# Side-chain changes in a minibinder against a DUF1934 protein

The target was a DUF1934 domain-containing protein from Bacillaceae.

Target sequence: MRKHVEGEKIPINISFRSEIHHEGEKEVISFQTEGHYYIKGNQMFIVFTEEQPSVGTVNVIYKLSDQEAWVSRAGAIKMRQTYRLGEQTAGIYENELGTFQLTIETNKMTLMKDDINKRGSFQMEYELTVHGQSAGTYFITLHYEEVSSI

Starting binder: MKRYEPILAKLLENASEEKPVYIDLSYYDGGKDVIVEIISRKDGRTVALFRVTEENEEEAVEAIKEVIEEFEEEEKQ

In silico complex, binder last:
Amino acid sequence: MRKHVEGEKIPINISFRSEIHHEGEKEVISFQTEGHYYIKGNQMFIVFTEEQPSVGTVNVIYKLSDQEAWVSRAGAIKMRQTYRLGEQTAGIYENELGTFQLTIETNKMTLMKDDINKRGSFQMEYELTVHGQSAGTYFITLHYEEVSSI
Amino acid sequence: MKRYEPILAKLLENASEEKPVYIDLSYYDGGKDVIVEIISRKDGRTVALFRVTEENEEEAVEAIKEVIEEFEEEEKQ
């Protein structure tokens, strides 16, 4: 395989929020962190780390395009999941207890880049099923803002 | 900047061994950061993504090899 594209590594501040609705209850996970984004054609890569209190550091990569996201978490946990607007997709989640097969149905996905204001957002809404049982509805919001080098 | 090309050459050699994937390389920040995408030849979908830098190079190459081997085994089943 070949192909290389030179481009910029853009430092960003990230505000992440995950809202989970399951069995009539709502949980919210949110944090702010620093990371980078990279552009490849019509695709965008966002890279950052998560510090999870009971498990440790997790390296996160989002690959984003108009109607598809691919998300990897590696480190304290392992997860690779594709999200496609209007499609059902499969994924894998791995922890100390084993490997779990996931099924995702993505109902909403929006990627907005505002190059003028040097910020953007990614949002998606999906339903998660684990081993044939609903694990809830997830509302994901990732906002980023470029870090000025001045 | 070409400091990471020897590592990437090793990755390309592995990909050319008729694996069920191909490897897409994207260079950033003057070649200090490389985004490596492992892609299924069967359906063109992403199998894995890695951010490779000088600091994590050896670890990243080993992780890439493992993902390719795991994907090969899954394709046999």

All structures and binding effects described here were computed rather than measured.

## Ile23→Arg + Asp24→Asn

According to the model, Ile23→Arg + Asp24→Asn likely weakened binding greatly relative to the starting design, which served as the reference. In the binder's first strand, Ile23 had rested against target Met1, and Asp24 had formed a salt bridge with target Lys40. The mutant could not be placed reliably. Its more positive charge may have suited this lysine-bearing surface poorly.

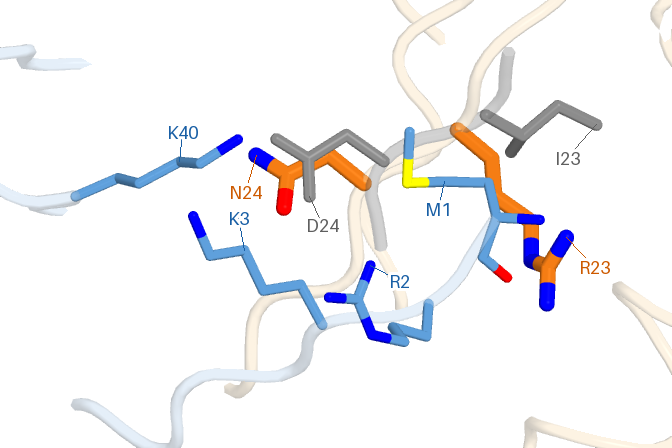
Ile23→Arg + Asp24→Asn overlaid on the reference pose, with old side chains gray, new ones orange, and target Met1, Arg2, Lys3 and Lys40 blue. Only one of the repeated predictions is pictured each time, with dashes for its possible hydrogen bonds; the discussion ignores those that don't recur across predictions.

## Tyr28→Trp + Arg45→Tyr

Compared with the reference, the binder carrying Tyr28→Trp + Arg45→Tyr showed a large loss of predicted affinity. First-strand Tyr28 had fitted against target Gly7, Tyr38 and Ile39 and hydrogen-bonded to the Ile39 backbone, while loop residue Arg45 had lain against target Arg84. No dependable complex emerged, and the effects of the two changes could not be separated.

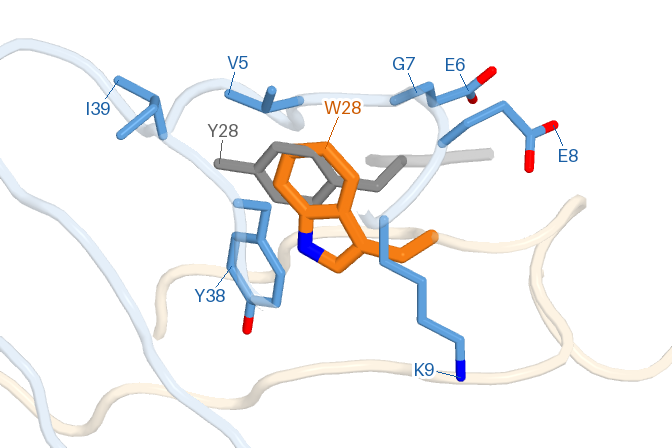
Tyr28→Trp beside target Val5 through Lys9, Tyr38 and Ile39.

## Leu12→Lys + Leu25→Ala

Per the model, Leu12→Lys + Leu25→Ala probably left affinity about the same, and the pair was not kept. Leu12 in the first helix had only grazed target Met1, as first-strand Leu25 had target Lys3 and His4. Neither replacement made a lasting contact, and gains and losses elsewhere apparently balanced out.

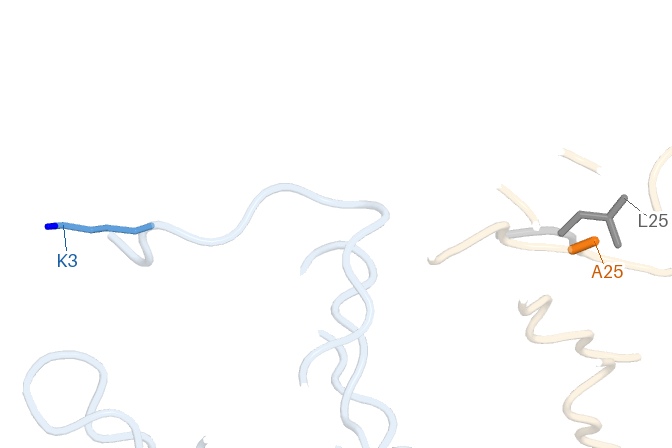
Leu25→Ala near target Lys3.

## Asp29→Trp

With Asp29→Trp, predicted binding fell sharply. Loop residue Asp29 had made a backbone hydrogen bond with target Gly7 and a salt bridge with target Lys9. The mutant's placement was uncertain, but a bulky indole plausibly fitted this polar site badly.

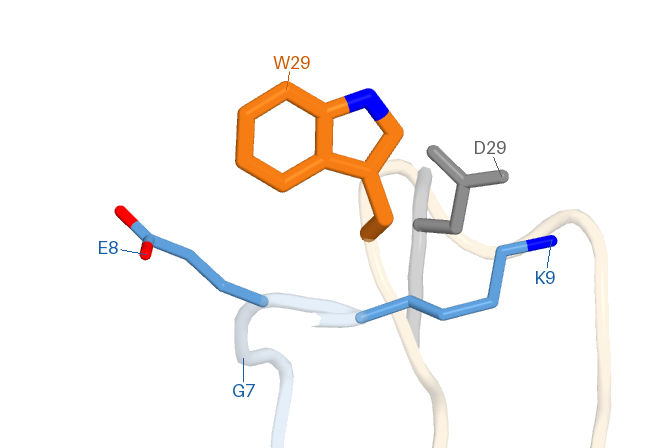
Asp29→Trp overlaid on the reference pose near target Gly7, Glu8 and Lys9.

## Tyr28→Phe

In the modelled complex, the Tyr28→Phe mutant bound less favorably than the reference. The ring still met target Gly7 and Tyr38, but the contact and hydrogen bond with target Ile39 disappeared, and the binder shifted. Since phenylalanine lacks only tyrosine's hydroxyl, that group probably helped to anchor the strand.

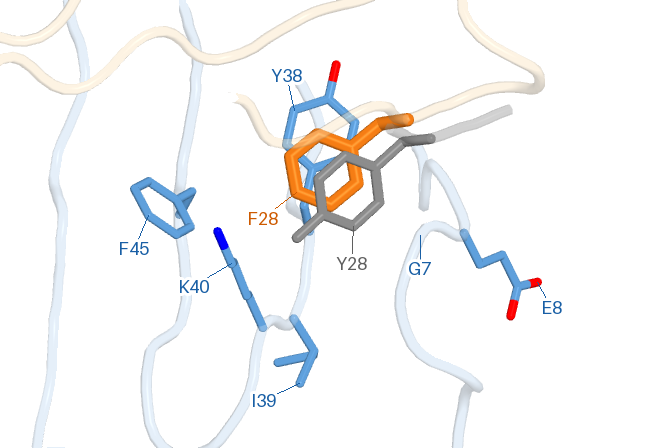
Tyr28→Phe among target residues including Gly7, Tyr38 and Ile39.

## Tyr28→Gly

The computed effect of Tyr28→Gly was to lower affinity. Without a side chain, the position only brushed target Lys9 and Tyr38. The binder moved, and its Asp29 lost the salt bridge to target Lys9. New contacts from binder Leu25 and Ile35 apparently did not make up for the missing ring and hydroxyl.

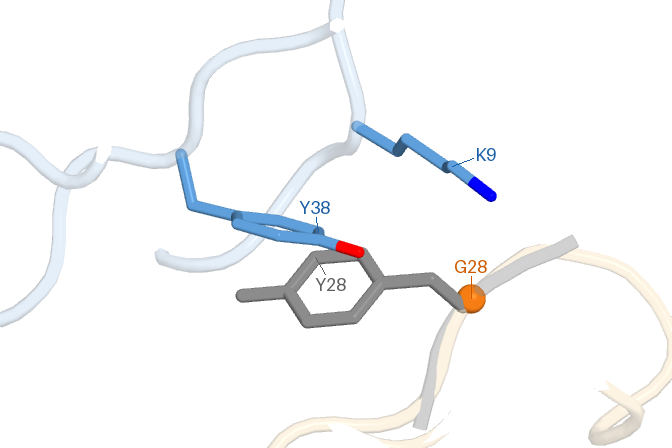
Tyr28→Gly near target Lys9 and Tyr38, with the old binder overlaid on the new pose.

## Leu25→Gln

From what the model indicated, Leu25→Gln likely had little effect on binding, so the reference stayed. Leucine's faint contact with target Lys3 and His4 gave way to no persistent contact. As with alanine, the result suggested that this side chain contributed little.

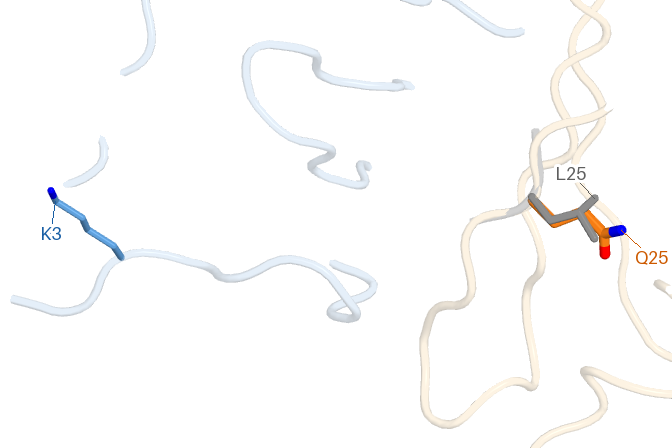
Leu25→Gln near target Lys3.

## Tyr28→Ser + Val47→Trp

Relative to the reference, the binder with Tyr28→Ser + Val47→Trp lost much of its predicted affinity. Serine was probably too short to replace the tyrosine's contacts. Tryptophan added bulk to the third strand, where binder Val47 had skimmed target Trp70 and Arg80. No trustworthy pose was found, and either change could have been responsible.

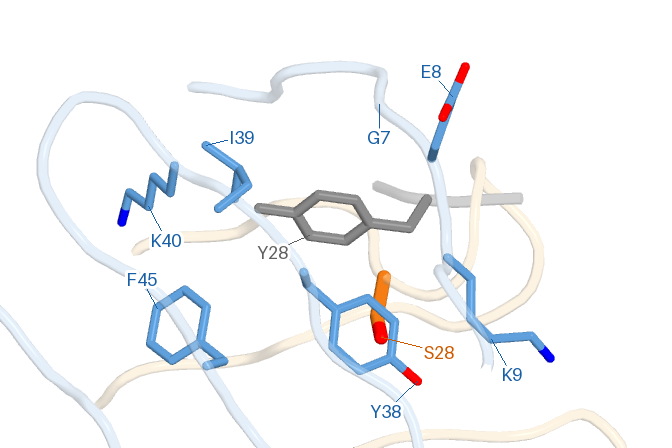
Tyr28→Ser overlaid on the reference pose, with target residues including Gly7, Tyr38 and Ile39.

## Ser26→Thr + Glu37→Ala

Per the model, Ser26→Thr + Glu37→Ala probably lowered affinity severely. First-strand Ser26 had lightly touched target Val5 and Lys40, whereas second-strand Glu37 had formed salt bridges with target Lys40 and Lys63. Losing that acid was a plausible cause, but it was not tested alone, and the mutant's pose was unresolved.

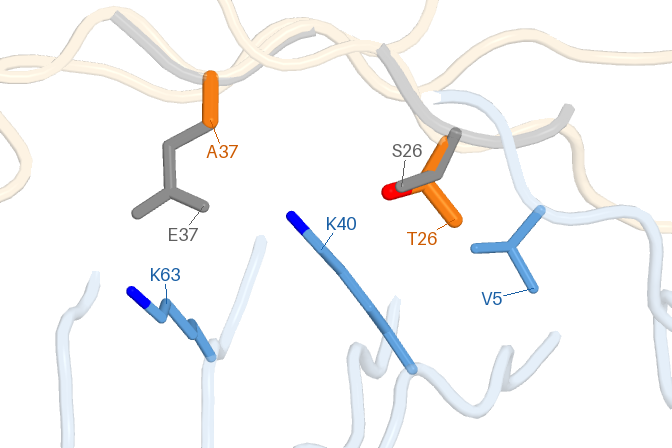
Ser26→Thr + Glu37→Ala overlaid on the reference pose near target Val5, Lys40 and Lys63.

## Ile35→Tyr

In the Ile35→Tyr mutant, computed binding was greatly diminished. Second-strand Ile35 had nestled against target Tyr38 and Phe45. The model found no convincing arrangement afterward, perhaps because this hydrophobic patch had no room for a longer, polar-tipped ring.

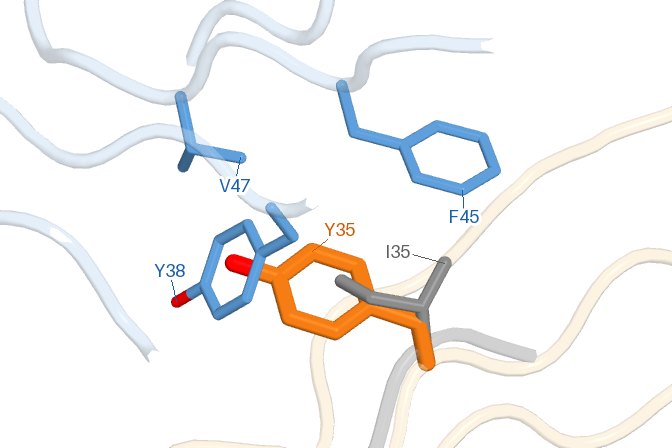
Ile35→Tyr overlaid on the reference pose near target Tyr38, Phe45 and Val47.

## Tyr27→Lys

Modelled with the target, the Tyr27→Lys mutant bound far less favorably than the reference. First-strand Tyr27 had paired with target Val5 and Gly7 through backbone hydrogen bonds, and the mutant had no well-defined pose. Lysine could in principle make the same bonds, so the contacts did not explain the loss.

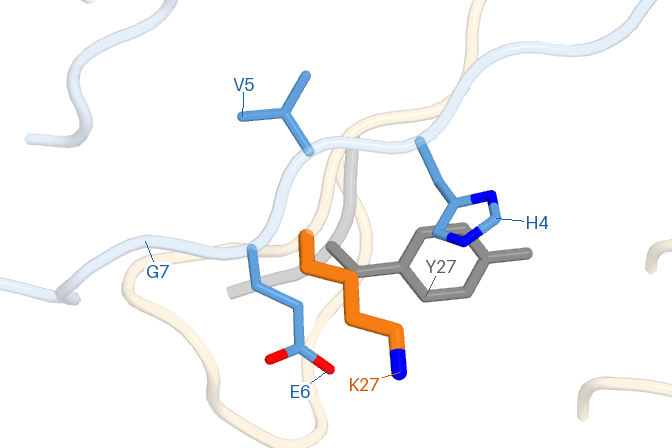
Tyr27→Lys overlaid on the reference pose beside target His4 through Gly7.

## Arg45→Glu + Arg51→Ala

The predicted effect of Arg45→Glu + Arg51→Ala was to raise affinity, and this mutant became the reference. Both binder arginines had sat near positive charges, Arg45 by target Arg84 and third-strand Arg51 by target Lys9. Glu45 now formed a salt bridge with Arg84, although it lay near target Glu68. Ala51 gave up a hydrogen bond to target Tyr38 but touched target Val47. Relief of charge repulsion was a likely reason for the gain, though neither change could be credited alone.

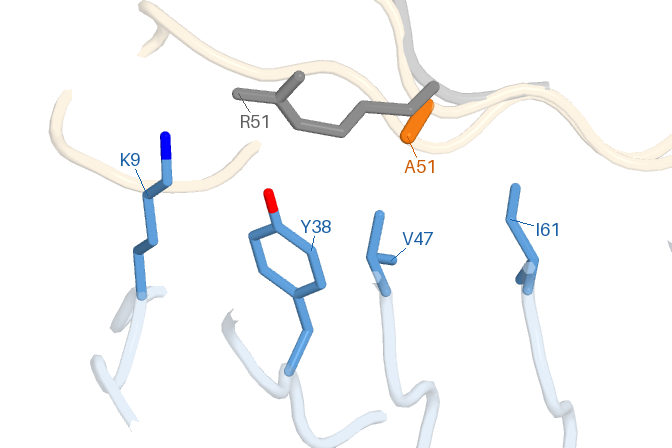
Arg51→Ala near target Lys9, Tyr38, Val47 and Ile61.

## Leu11→Lys

According to the model, Leu11→Lys likely enhanced binding, and it joined the previous pair in the reference. Neither residue at this first-helix position made a stable contact with the target. Binder Asp29 gained a hydrogen bond to the backbone of target Lys9, but the contacts offered no direct explanation for the improvement.

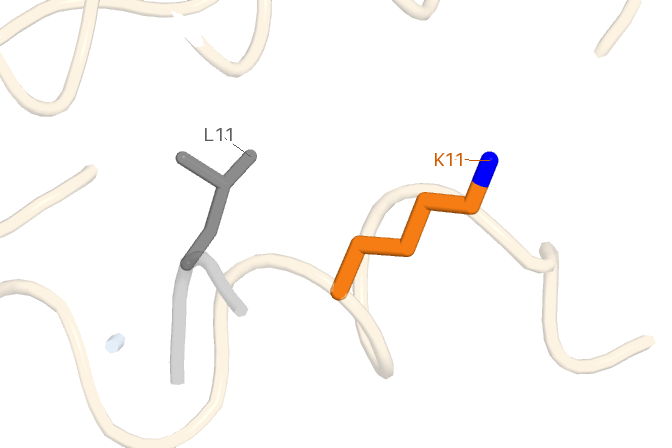
Leu11→Lys, with the old binder overlaid on the new pose and no target residue close enough to draw.

## Ser26→Thr + Thr46→Gln

Against the updated reference, the binder carrying Ser26→Thr + Thr46→Gln showed a loss of predicted affinity. Thr26 kept serine's hydrogen bond to target Lys40 and added contacts with target His4 and Glu6. In the loop, Gln46 hydrogen-bonded to target Lys63 and leaned on target Trp70, as threonine had. Binder Asp29 lost its bond to the target Lys9 backbone, but other contacts formed, leaving the cause unclear.

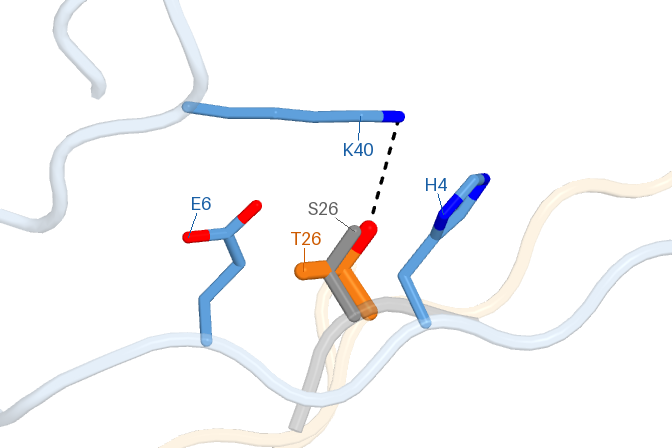
Ser26→Thr near target His4, Glu6 and Lys40.

## Asp29→Asn + Thr46→Gln

Per the model, Asp29→Asn + Thr46→Gln probably lowered affinity. Asn29 kept the backbone pairing with target Gly7 and removed a like-charge encounter with target Glu8, but lost the hydrogen bond to the target Lys9 backbone. Binder Tyr22 and Ile23 also lost contacts at the target's N-terminus. Gln46 again preserved threonine's contacts, yet its presence in both weakened mutants left it under suspicion.

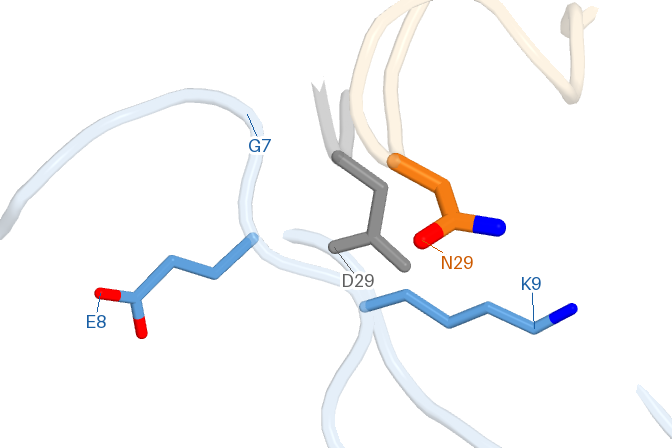
Asp29→Asn near target Gly7, Glu8 and Lys9.

## Tyr28→Ala + Asp33→Ile

With Tyr28→Ala + Asp33→Ile, expected binding dropped steeply. Second-strand Asp33 had made a salt bridge with target Lys9 and a hydrogen bond with target Tyr38, neither of which an isoleucine side chain could supply. Tyr28 had also engaged Tyr38, so the pair probably stripped one site of two partners. The model could not settle on a complex.

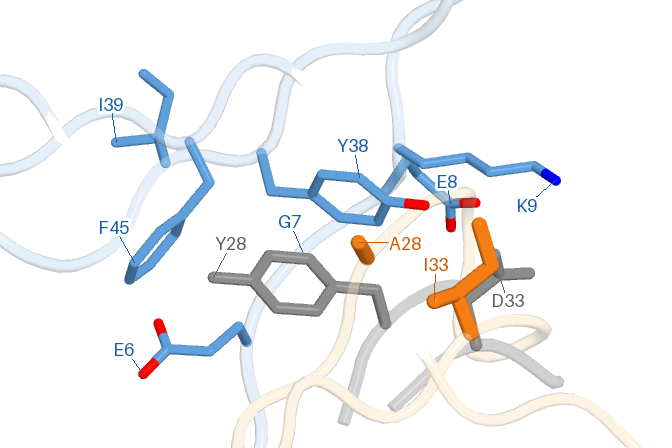
Tyr28→Ala + Asp33→Ile overlaid on the reference pose, with target residues including Lys9, Tyr38 and Ile39.

## Glu13→Ile + Tyr28→Trp

In the computed complex, the Glu13→Ile + Tyr28→Trp mutant bound much less favorably than the reference. Position 13 in the first helix only grazed target Met1, before and after. Trp28 kept tyrosine's packing partners and also reached target Glu8 and Lys40, but lacked the hydrogen bond to the target Ile39 backbone. Although tryptophan was not tested alone, the result suggested that broader packing could not replace that bond.

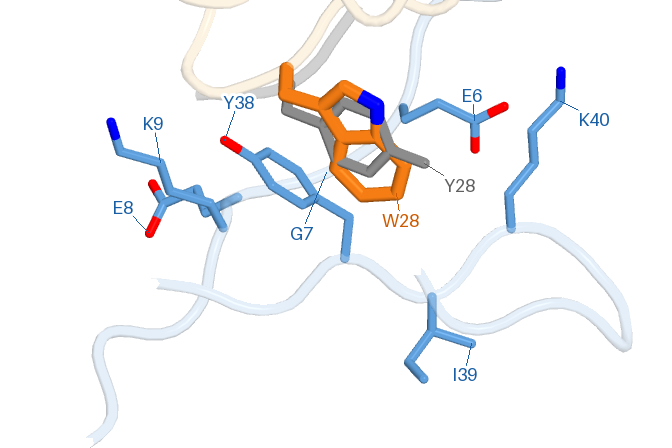
Tyr28→Trp beside target Glu6 through Lys9 and Tyr38 through Lys40.

## The final design: Leu11→Lys + Arg45→Glu + Arg51→Ala

The best design carried these three changes, had a confidently modelled interface, and was predicted to bind better than the start.

Final binder: MKRYEPILAKKLENASEEKPVYIDLSYYDGGKDVIVEIISRKDGETVALFAVTEENEEEAVEAIKEVIEEFEEEEKQ

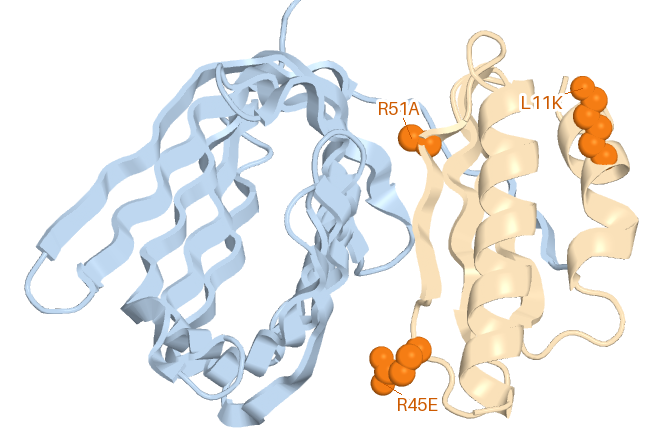
The final complex, with the target pale blue, the binder pale orange and the changed side chains as orange spheres.

## What the target wanted from a binder

The predictions favored a first strand that paired backbone to backbone with the target's N-terminal stretch, with tyrosines at binder positions 27 and 28. Every mutant lacking Tyr28 fared worse, consistent with a need for both its ring and its hydroxyl. Aliphatic binder residues covered the hydrophobic face: Ile35 on target Tyr38 and Phe45, and Leu49, which was never varied, on target Phe45, Ile61 and Trp70.

Around this core, the predictions favored acids facing the target's basic residues. In the final model, binder Asp24, Asp33, Glu37, Glu45 and Glu70 paired with target Lys40, Lys9, Lys63, Arg84 and Lys78, respectively. The preferred binder also kept Asp29 and Thr46 for hydrogen bonding, had a small residue at 51, and carried Lys11 away from the interface. Position 25 tolerated substitution in the starting design. The models argued against bulky aromatics at binder positions 29 and 35 and lysine at 27. Less firmly, because those changes came in pairs, they also argued against removing interface acids or placing arginines beside the target's positive charges.